Biochemist: The site on this DinB family protein from Lewinellaceae mixes aromatic and small residues with charged ones. How does a minibinder cover the greasy parts without burying a charge unpaired?

The target sequence: MVVTDIHAQEYGAFYAGYLSRVPSPLTLSEALTTSGDMLLEYLYALDPEHADYAYAPDKWTIAQALQHLIDTERIFAYRSLRLGRRDSTPLPGFDQDEYAARADLTHRRFPEMIGEFAGIRQSTVTLFASFTEADLSFIGTASGYPISCRAMGFIIAGHTFHHQRIYVERYGHGKPANAGEENTEG

The starting binder: KVDLSDEQEIQAYLYSHIDKYENKEEYLAFSRKFLEENGLDLESENIKKMLAELAKFWDMFYP

Structural biologist: It approaches with its first helix, third helix and C-terminal tail. Every structure and binding outcome here is computed, and none is measured.

Biochemist: With the starting binder as the current lead, what does p.Asp19Glu/p.Phe61Ile do?

Structural biologist: Binder Asp19, in helix 1, forms salt bridges with target Arg21 and Arg165. Binder Phe61, in helix 3, lies against target Gly17, Tyr18, Arg21 and His162. Predicted affinity decreases sharply. Glu19 keeps the salt bridges, but Ile61 no longer reaches the target's Gly17 or Arg21, suggesting that a branched chain covers this surface less well than a ring.

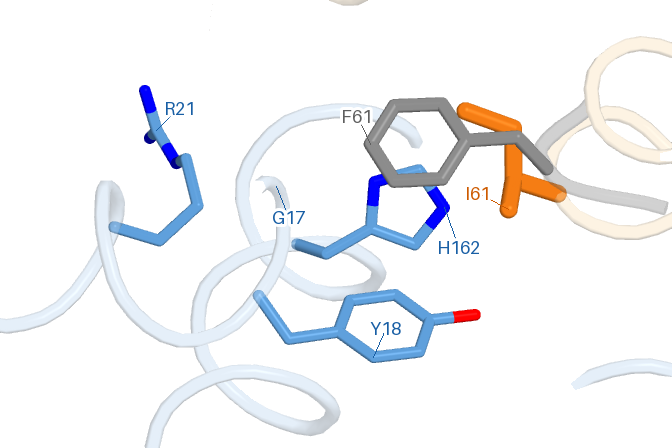
Close-up of p.Phe61Ile by target Gly17, Tyr18, Arg21 and His162, with the old side chain gray, the new one orange and target residues blue. Throughout, dashed lines are the polar contacts of just the one model drawn; only those that persist from model to model count as bonds in the text.

Biochemist: And p.Ser16His/p.Pro63Met?

Structural biologist: Ser16 in helix 1 touches target Ala16, and the terminal Pro63 rests on target Trp60 and His163. Predicted affinity is lower. His16 meets target Ser20 instead, Met63 leaves target His163, and binder Met60 loses its backbone hydrogen bond to target Gln96. The larger side chains may shift the fit.

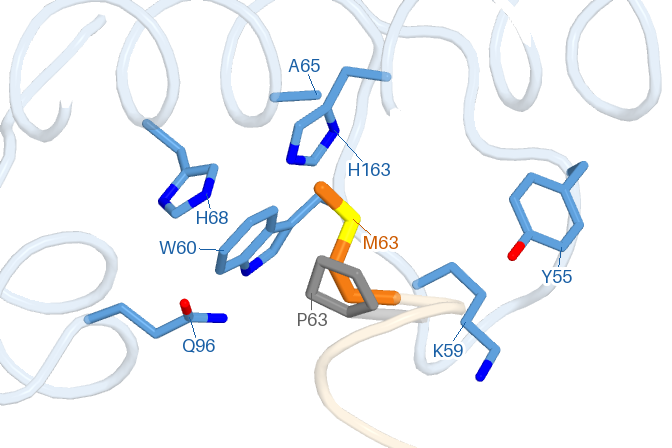
The p.Pro63Met mutation near target Trp60, Gln96 and His163.

Biochemist: What about p.Asp19Ile/p.Pro63Gln?

Structural biologist: These replace the acid paired with the target's arginines and the proline against its Trp60. Predicted affinity is far lower, and no reliable binding arrangement emerges. Isoleucine cannot form salt bridges, a plausible cause, though the mutations are not separated.

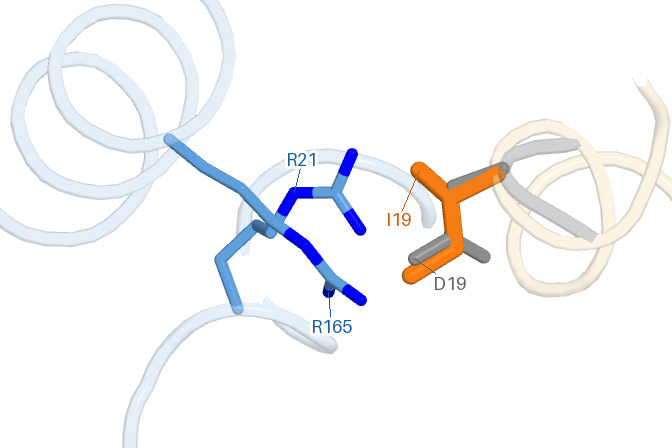
The p.Asp19Ile mutation by target Arg21 and Arg165, overlaid on the lead's pose.

Biochemist: How does p.Tyr15Phe/p.Asp19Met/p.Met60Phe fare?

Structural biologist: Besides the salt-bridging Asp19, this changes Tyr15, which lies on target Ala13 and Phe14, and Met60, which contacts target Gln96. The combination is predicted to be harmful. Phe15 keeps its partners and Phe60 adds target Tyr18, but Met19 merely leans on target Gly17 and Arg21. Nonpolar contact probably cannot replace the charge pairing.

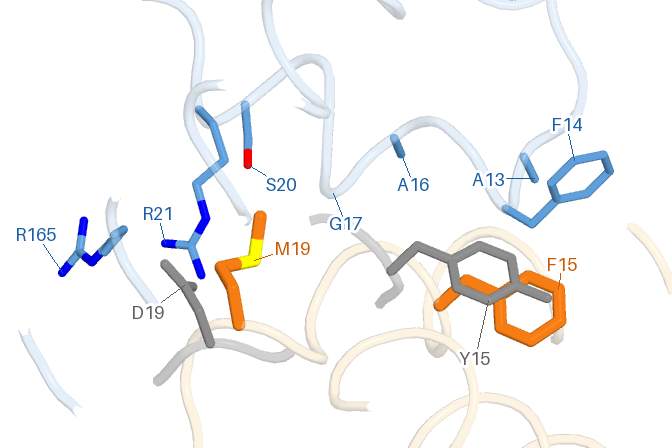
The p.Tyr15Phe/p.Asp19Met mutations near target Ala13, Phe14, Arg21 and Arg165.

Biochemist: Take p.Ala12Gly/p.Tyr15Trp/p.Asp19Glu/p.Phe61Asn.

Structural biologist: Binder Ala12 only grazes target Ala13 and Ala16, while the others hold the target's Phe14, arginines and Gly17–Tyr18 patch. Predicted affinity decreases. Trp15 keeps its contacts, but Glu19 pairs only with target Arg21, and Asn61 retains only target His162. Lost coverage may contribute, as may glycine loosening the helix.

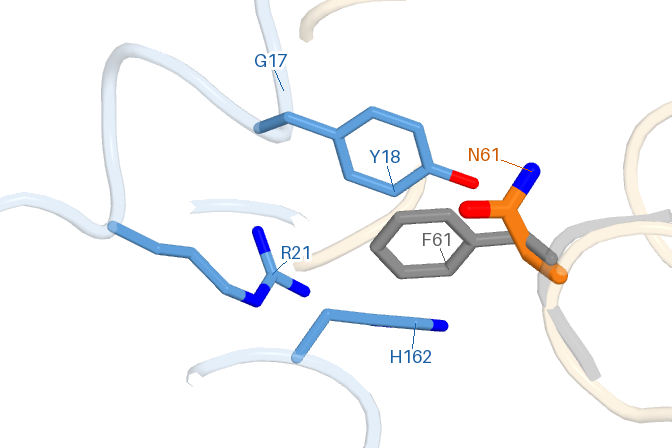
The p.Phe61Asn mutation beside target Gly17, Tyr18, Arg21 and His162.

Biochemist: What happens with p.Phe61Thr/p.Pro63Tyr?

Structural biologist: The old ring spans target Gly17 to His162, and the proline sits by target Trp60. This variant has lower predicted affinity. Tyr63 reaches target Ala65 and Tyr171 and hydrogen-bonds to His163, but Thr61 abandons target Gly17, Tyr18 and Arg21, and the backbone bond to target Gln96 disappears. The tail's gains apparently do not cover those losses.

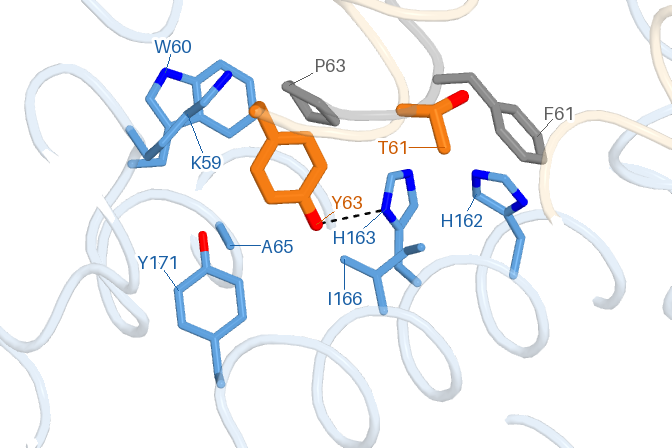
The p.Phe61Thr/p.Pro63Tyr mutations among target Trp60, His162, His163 and Tyr171.

Biochemist: And p.Phe61His/p.Pro63Ser, at the same positions?

Structural biologist: Again the contacts at stake center on target Tyr18 and Trp60. Predicted affinity decreases. His61 adds a hydrogen bond to target His162 but misses Gly17 and Arg21, while Ser63 loses target His163. A smaller, polar ring seems a poor substitute for phenylalanine.

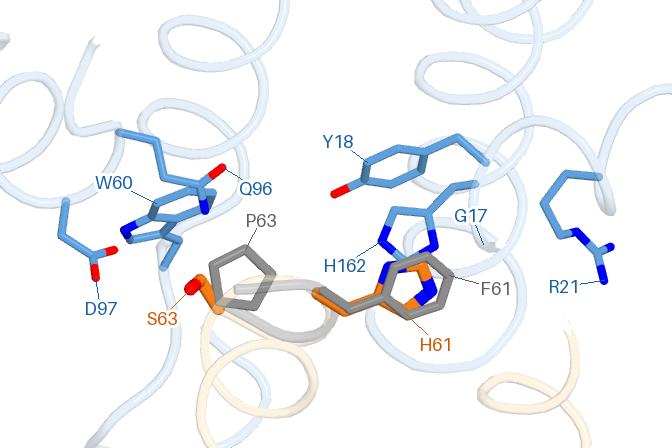
The p.Phe61His/p.Pro63Ser mutations near target Tyr18, Trp60 and His162.

Biochemist: What of p.Tyr15Trp/p.Ser16Ile/p.Phe57Met?

Structural biologist: Tyr15 and Ser16 cover target Ala13, Phe14 and Ala16, and Phe57 in helix 3 lies against target Phe14 and Tyr18. Together the mutations are predicted to be harmful. Ile16 still touches target Ala16, but Trp15 and Met57 each keep only target Phe14. The original rings probably fit this aromatic patch more closely.

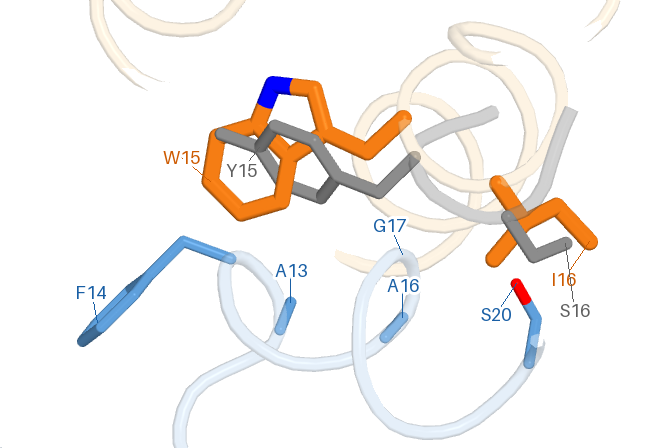
The p.Tyr15Trp/p.Ser16Ile mutations facing target Ala13, Phe14 and Ala16.

Biochemist: How about p.Gln8Met/p.Ser16Asp/p.Asp19Gln/p.Phe61Glu?

Structural biologist: Binder Gln8 brushes target Ala8, Gln9 and Ala13. The others contact the target's Ala16, arginines and Gly17–Tyr18 patch, respectively. Predicted affinity decreases steeply, and the binder cannot be placed with confidence. Neutralizing position 19 while putting a charge on a largely nonpolar patch could explain it.

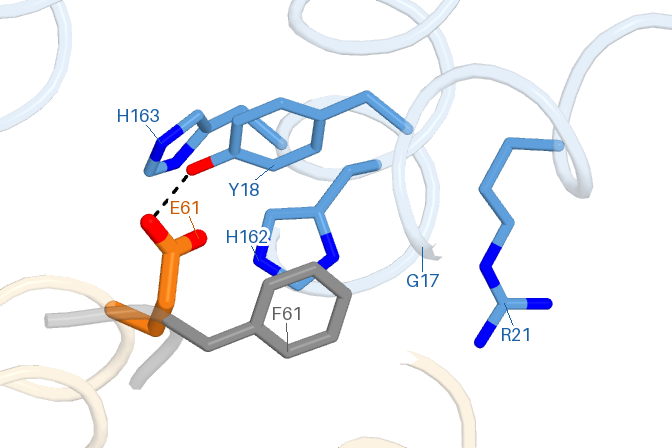
The p.Phe61Glu mutation near target Gly17, Tyr18, Arg21 and His162.

Biochemist: And p.Ala12Pro/p.Phe57Met/p.Met60Phe/p.Tyr62Asp?

Structural biologist: Binder Tyr62 rests on target Ile166 and Arg170, its backbone bonded to Lys59. The others sit by target Ala13, Phe14 and Gln96. Predicted affinity is much lower, with no dependable model of the complex. Proline may disrupt helix 1, and aspartate lacks tyrosine's packing surface, but neither effect is isolated.

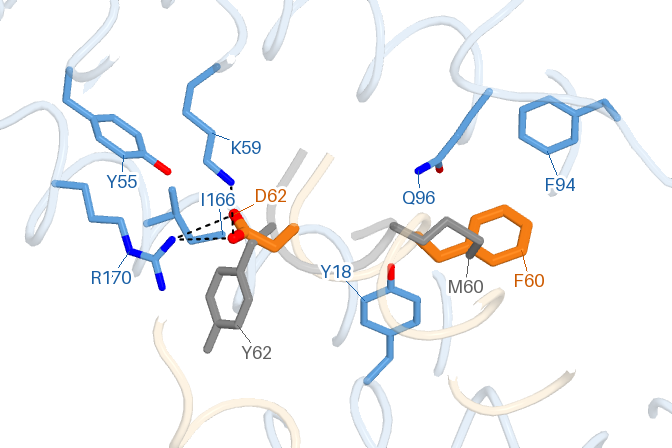
The p.Met60Phe/p.Tyr62Asp mutations near target Lys59, Gln96, Ile166 and Arg170.

Biochemist: What does p.Met60Lys/p.Phe61Trp do?

Structural biologist: Met60 touches and backbone-bonds to target Gln96, and Phe61 covers target Gly17, Tyr18, Arg21 and His162. Predicted affinity increases, making this the current lead. Lys60 preserves the Gln96 interactions, and Trp61 keeps all those partners except Arg21. A large aromatic ring appears to suit this spot, but the contacts do not explain the gain.

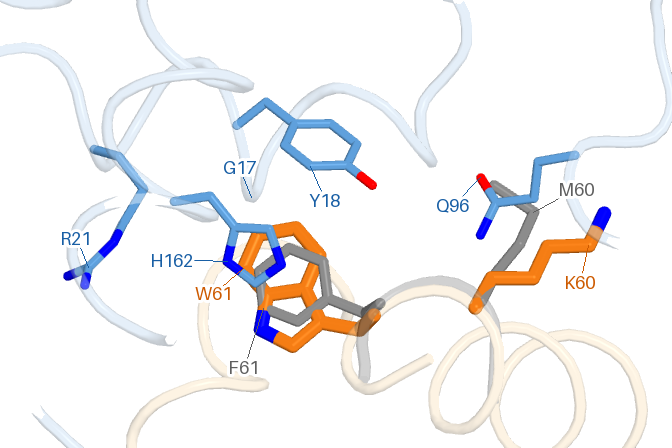
The p.Met60Lys/p.Phe61Trp mutations by target Gly17, Tyr18, Gln96 and His162.

Biochemist: On that background, what about p.Tyr15Asn/p.Pro63Phe?

Structural biologist: Tyr15 lies on target Ala13 and Phe14. Pro63 touches target Trp60 and His163, and in this lead also bonds to Trp60 backbone to backbone. Predicted affinity is lower. Phe63 adds target Ala65, Ile166 and Tyr171, but Asn15 scarcely reaches its partners and Lys60 loses its bond to target Gln96. Either loss could outweigh the new packing.

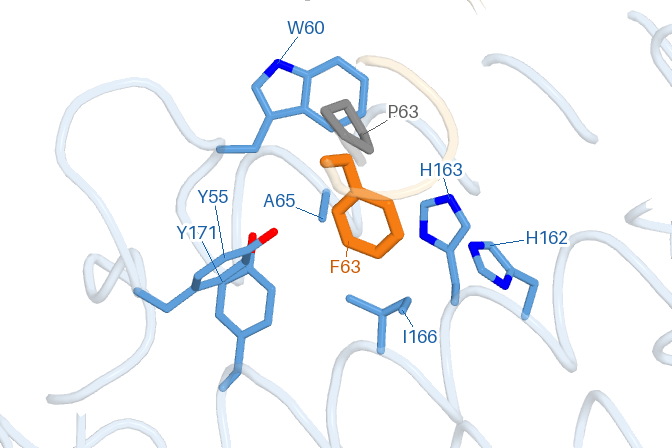
The p.Pro63Phe mutation among target Trp60, Ala65, His163, Ile166 and Tyr171.

Biochemist: And p.Glu9Asp/p.Ala12Ser/p.Ser16Asn/p.Pro63Phe?

Structural biologist: Binder Glu9 has no consistent target contact, Ala12 and Ser16 sit by target Ala16, and Pro63 meets target Trp60. The set is predicted to be harmful. Asn16 bonds to the backbone of target Gly17 and Phe63 packs broadly, yet the bond to target Gln96 goes again. That also happens with methionine or tyrosine at 63, hinting that hydrophobic bulk there displaces the end of helix 3.

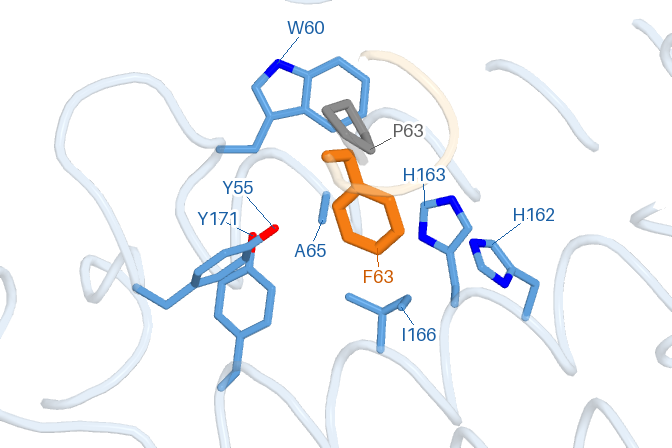
The p.Pro63Phe mutation near target Tyr55, Trp60, His163 and Tyr171.

Biochemist: How does p.Gln11Ala/p.Tyr27Phe/p.Trp61Phe/p.Pro63Gln compare?

Structural biologist: Binder Gln11 skims target Ala13, and Tyr27 in helix 2 has no steady partner. Trp61 covers target Gly17, Tyr18 and His162, and Pro63 meets target Trp60. Predicted affinity is higher, and this becomes the current lead. Phe61 keeps tryptophan's contacts. Gln63 holds target Trp60 and hydrogen-bonds to the backbone of target Asp58, while binder Asp6 gains a bond to target Gln9. These polar links may help, though no mutation earns sole credit. Gln63's earlier poor showing therefore probably reflects the accompanying p.Asp19Ile.

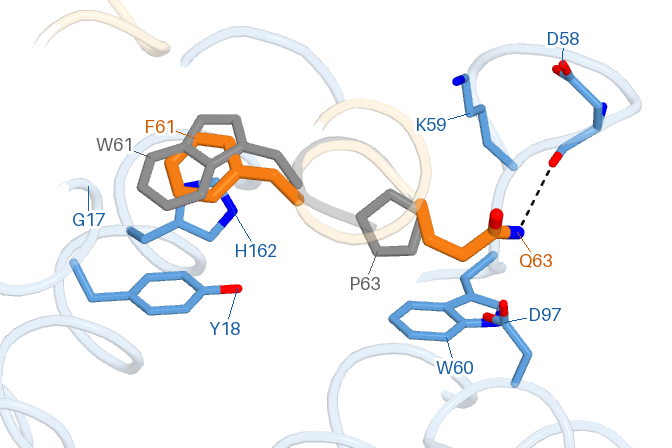
The p.Trp61Phe/p.Pro63Gln mutations near target Tyr18, Asp58, Trp60 and His162.

Biochemist: From there, what about p.Ala11Met/p.Ala12Val/p.Tyr15Glu/p.Lys60Asn?

Structural biologist: Both alanines lie by target Ala13, Tyr15 covers target Ala13 and Phe14, and Lys60 contacts target Gln96. Predicted affinity decreases greatly, leaving no trustworthy bound structure. Glutamate against a nonpolar patch is one suspect, and crowding around target Ala13 is another.

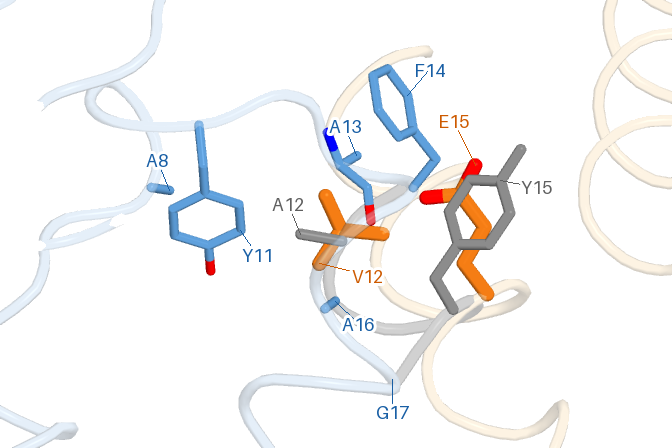
The p.Ala12Val/p.Tyr15Glu mutations facing target Ala13, Phe14 and Ala16.

Biochemist: And p.Leu4Met/p.Asn23Ser/p.Leu54Met?

Structural biologist: Binder Leu4 and Asn23 are in loops and Leu54 is in helix 3, none steadily touching the target. The trio is predicted to be helpful and carries forward as the current lead. The replacements make no lasting target contacts either, so the interface offers no explanation. An effect on the binder's own fold is conceivable.

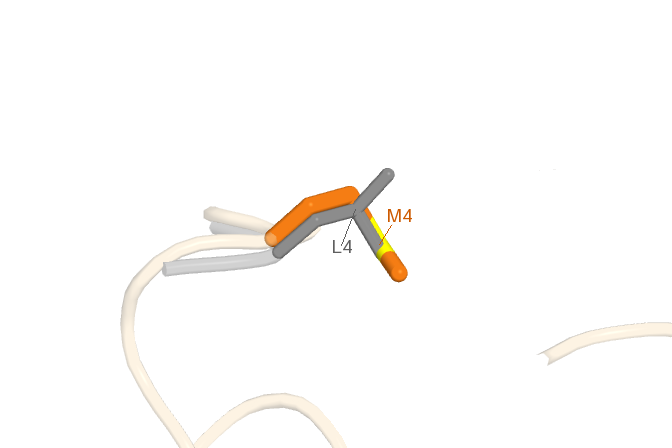
The p.Leu4Met mutation, with no target residue close enough to draw.

Biochemist: What does p.Lys60His/p.Gln63Leu do?

Structural biologist: Lys60 backbone-bonds to target Gln96, and Gln63 bonds to the backbones of target Asp58 and Trp60. Predicted affinity decreases. His60 keeps its bond, but Leu63 only leans on target Trp60, with both hydrogen bonds gone. That suggests the tail benefits from polar anchoring to this target loop.

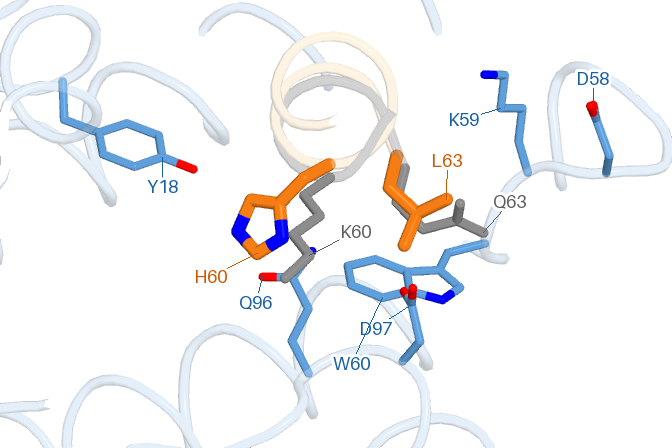
The p.Lys60His/p.Gln63Leu mutations near target Asp58, Trp60 and Gln96.

Biochemist: Which design is best overall?

Structural biologist: The one carrying p.Leu4Met/p.Gln11Ala/p.Asn23Ser/p.Tyr27Phe/p.Leu54Met/p.Met60Lys/p.Pro63Gln, with Phe61 restored. Its predicted affinity is far higher than the starting binder's, and its interface is modelled with confidence.

Its sequence: KVDMSDEQEIAAYLYSHIDKYESKEEFLAFSRKFLEENGLDLESENIKKMLAEMAKFWDKFYQ

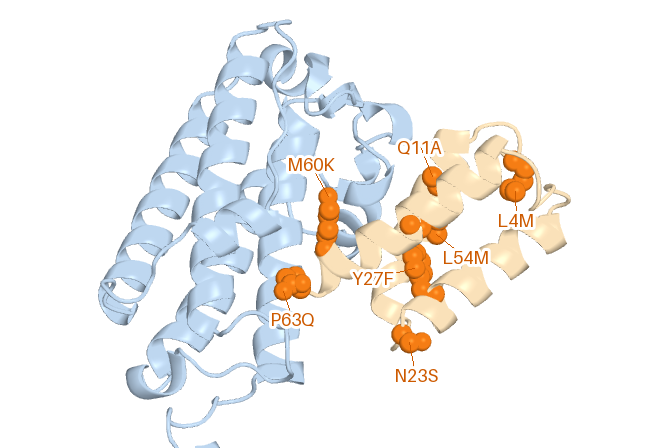
The whole final complex, with the target pale blue, the binder pale orange and side chains that differ from the start as orange spheres.

Biochemist: So what does this target want from a binder?

Structural biologist: The predictions favor aromatic packing flanked by polar anchors, although the mutations always come in groups, so single-position preferences are inferences. Binder Tyr15 and Phe57 cover target Phe14, phenylalanine or tryptophan at 61 covers target Gly17, Tyr18 and His162, and Tyr62 rests on target Ile166 and Arg170. Binder Asp19 pairs with target Arg21 and Arg165, Lys60 keeps a backbone bond to target Gln96, and Gln63 ties into the target's Asp58–Trp60 loop. At the other edge, binder Asp6 and Gln8 hydrogen-bond to target Gln9 and the nearby backbone.

The predictions favor keeping binder positions 12 and 16 small. They argue against replacing Asp19, even with glutamate, against smaller or charged residues in place of the interface rings, and against hydrophobic bulk at 63, even when it adds contacts.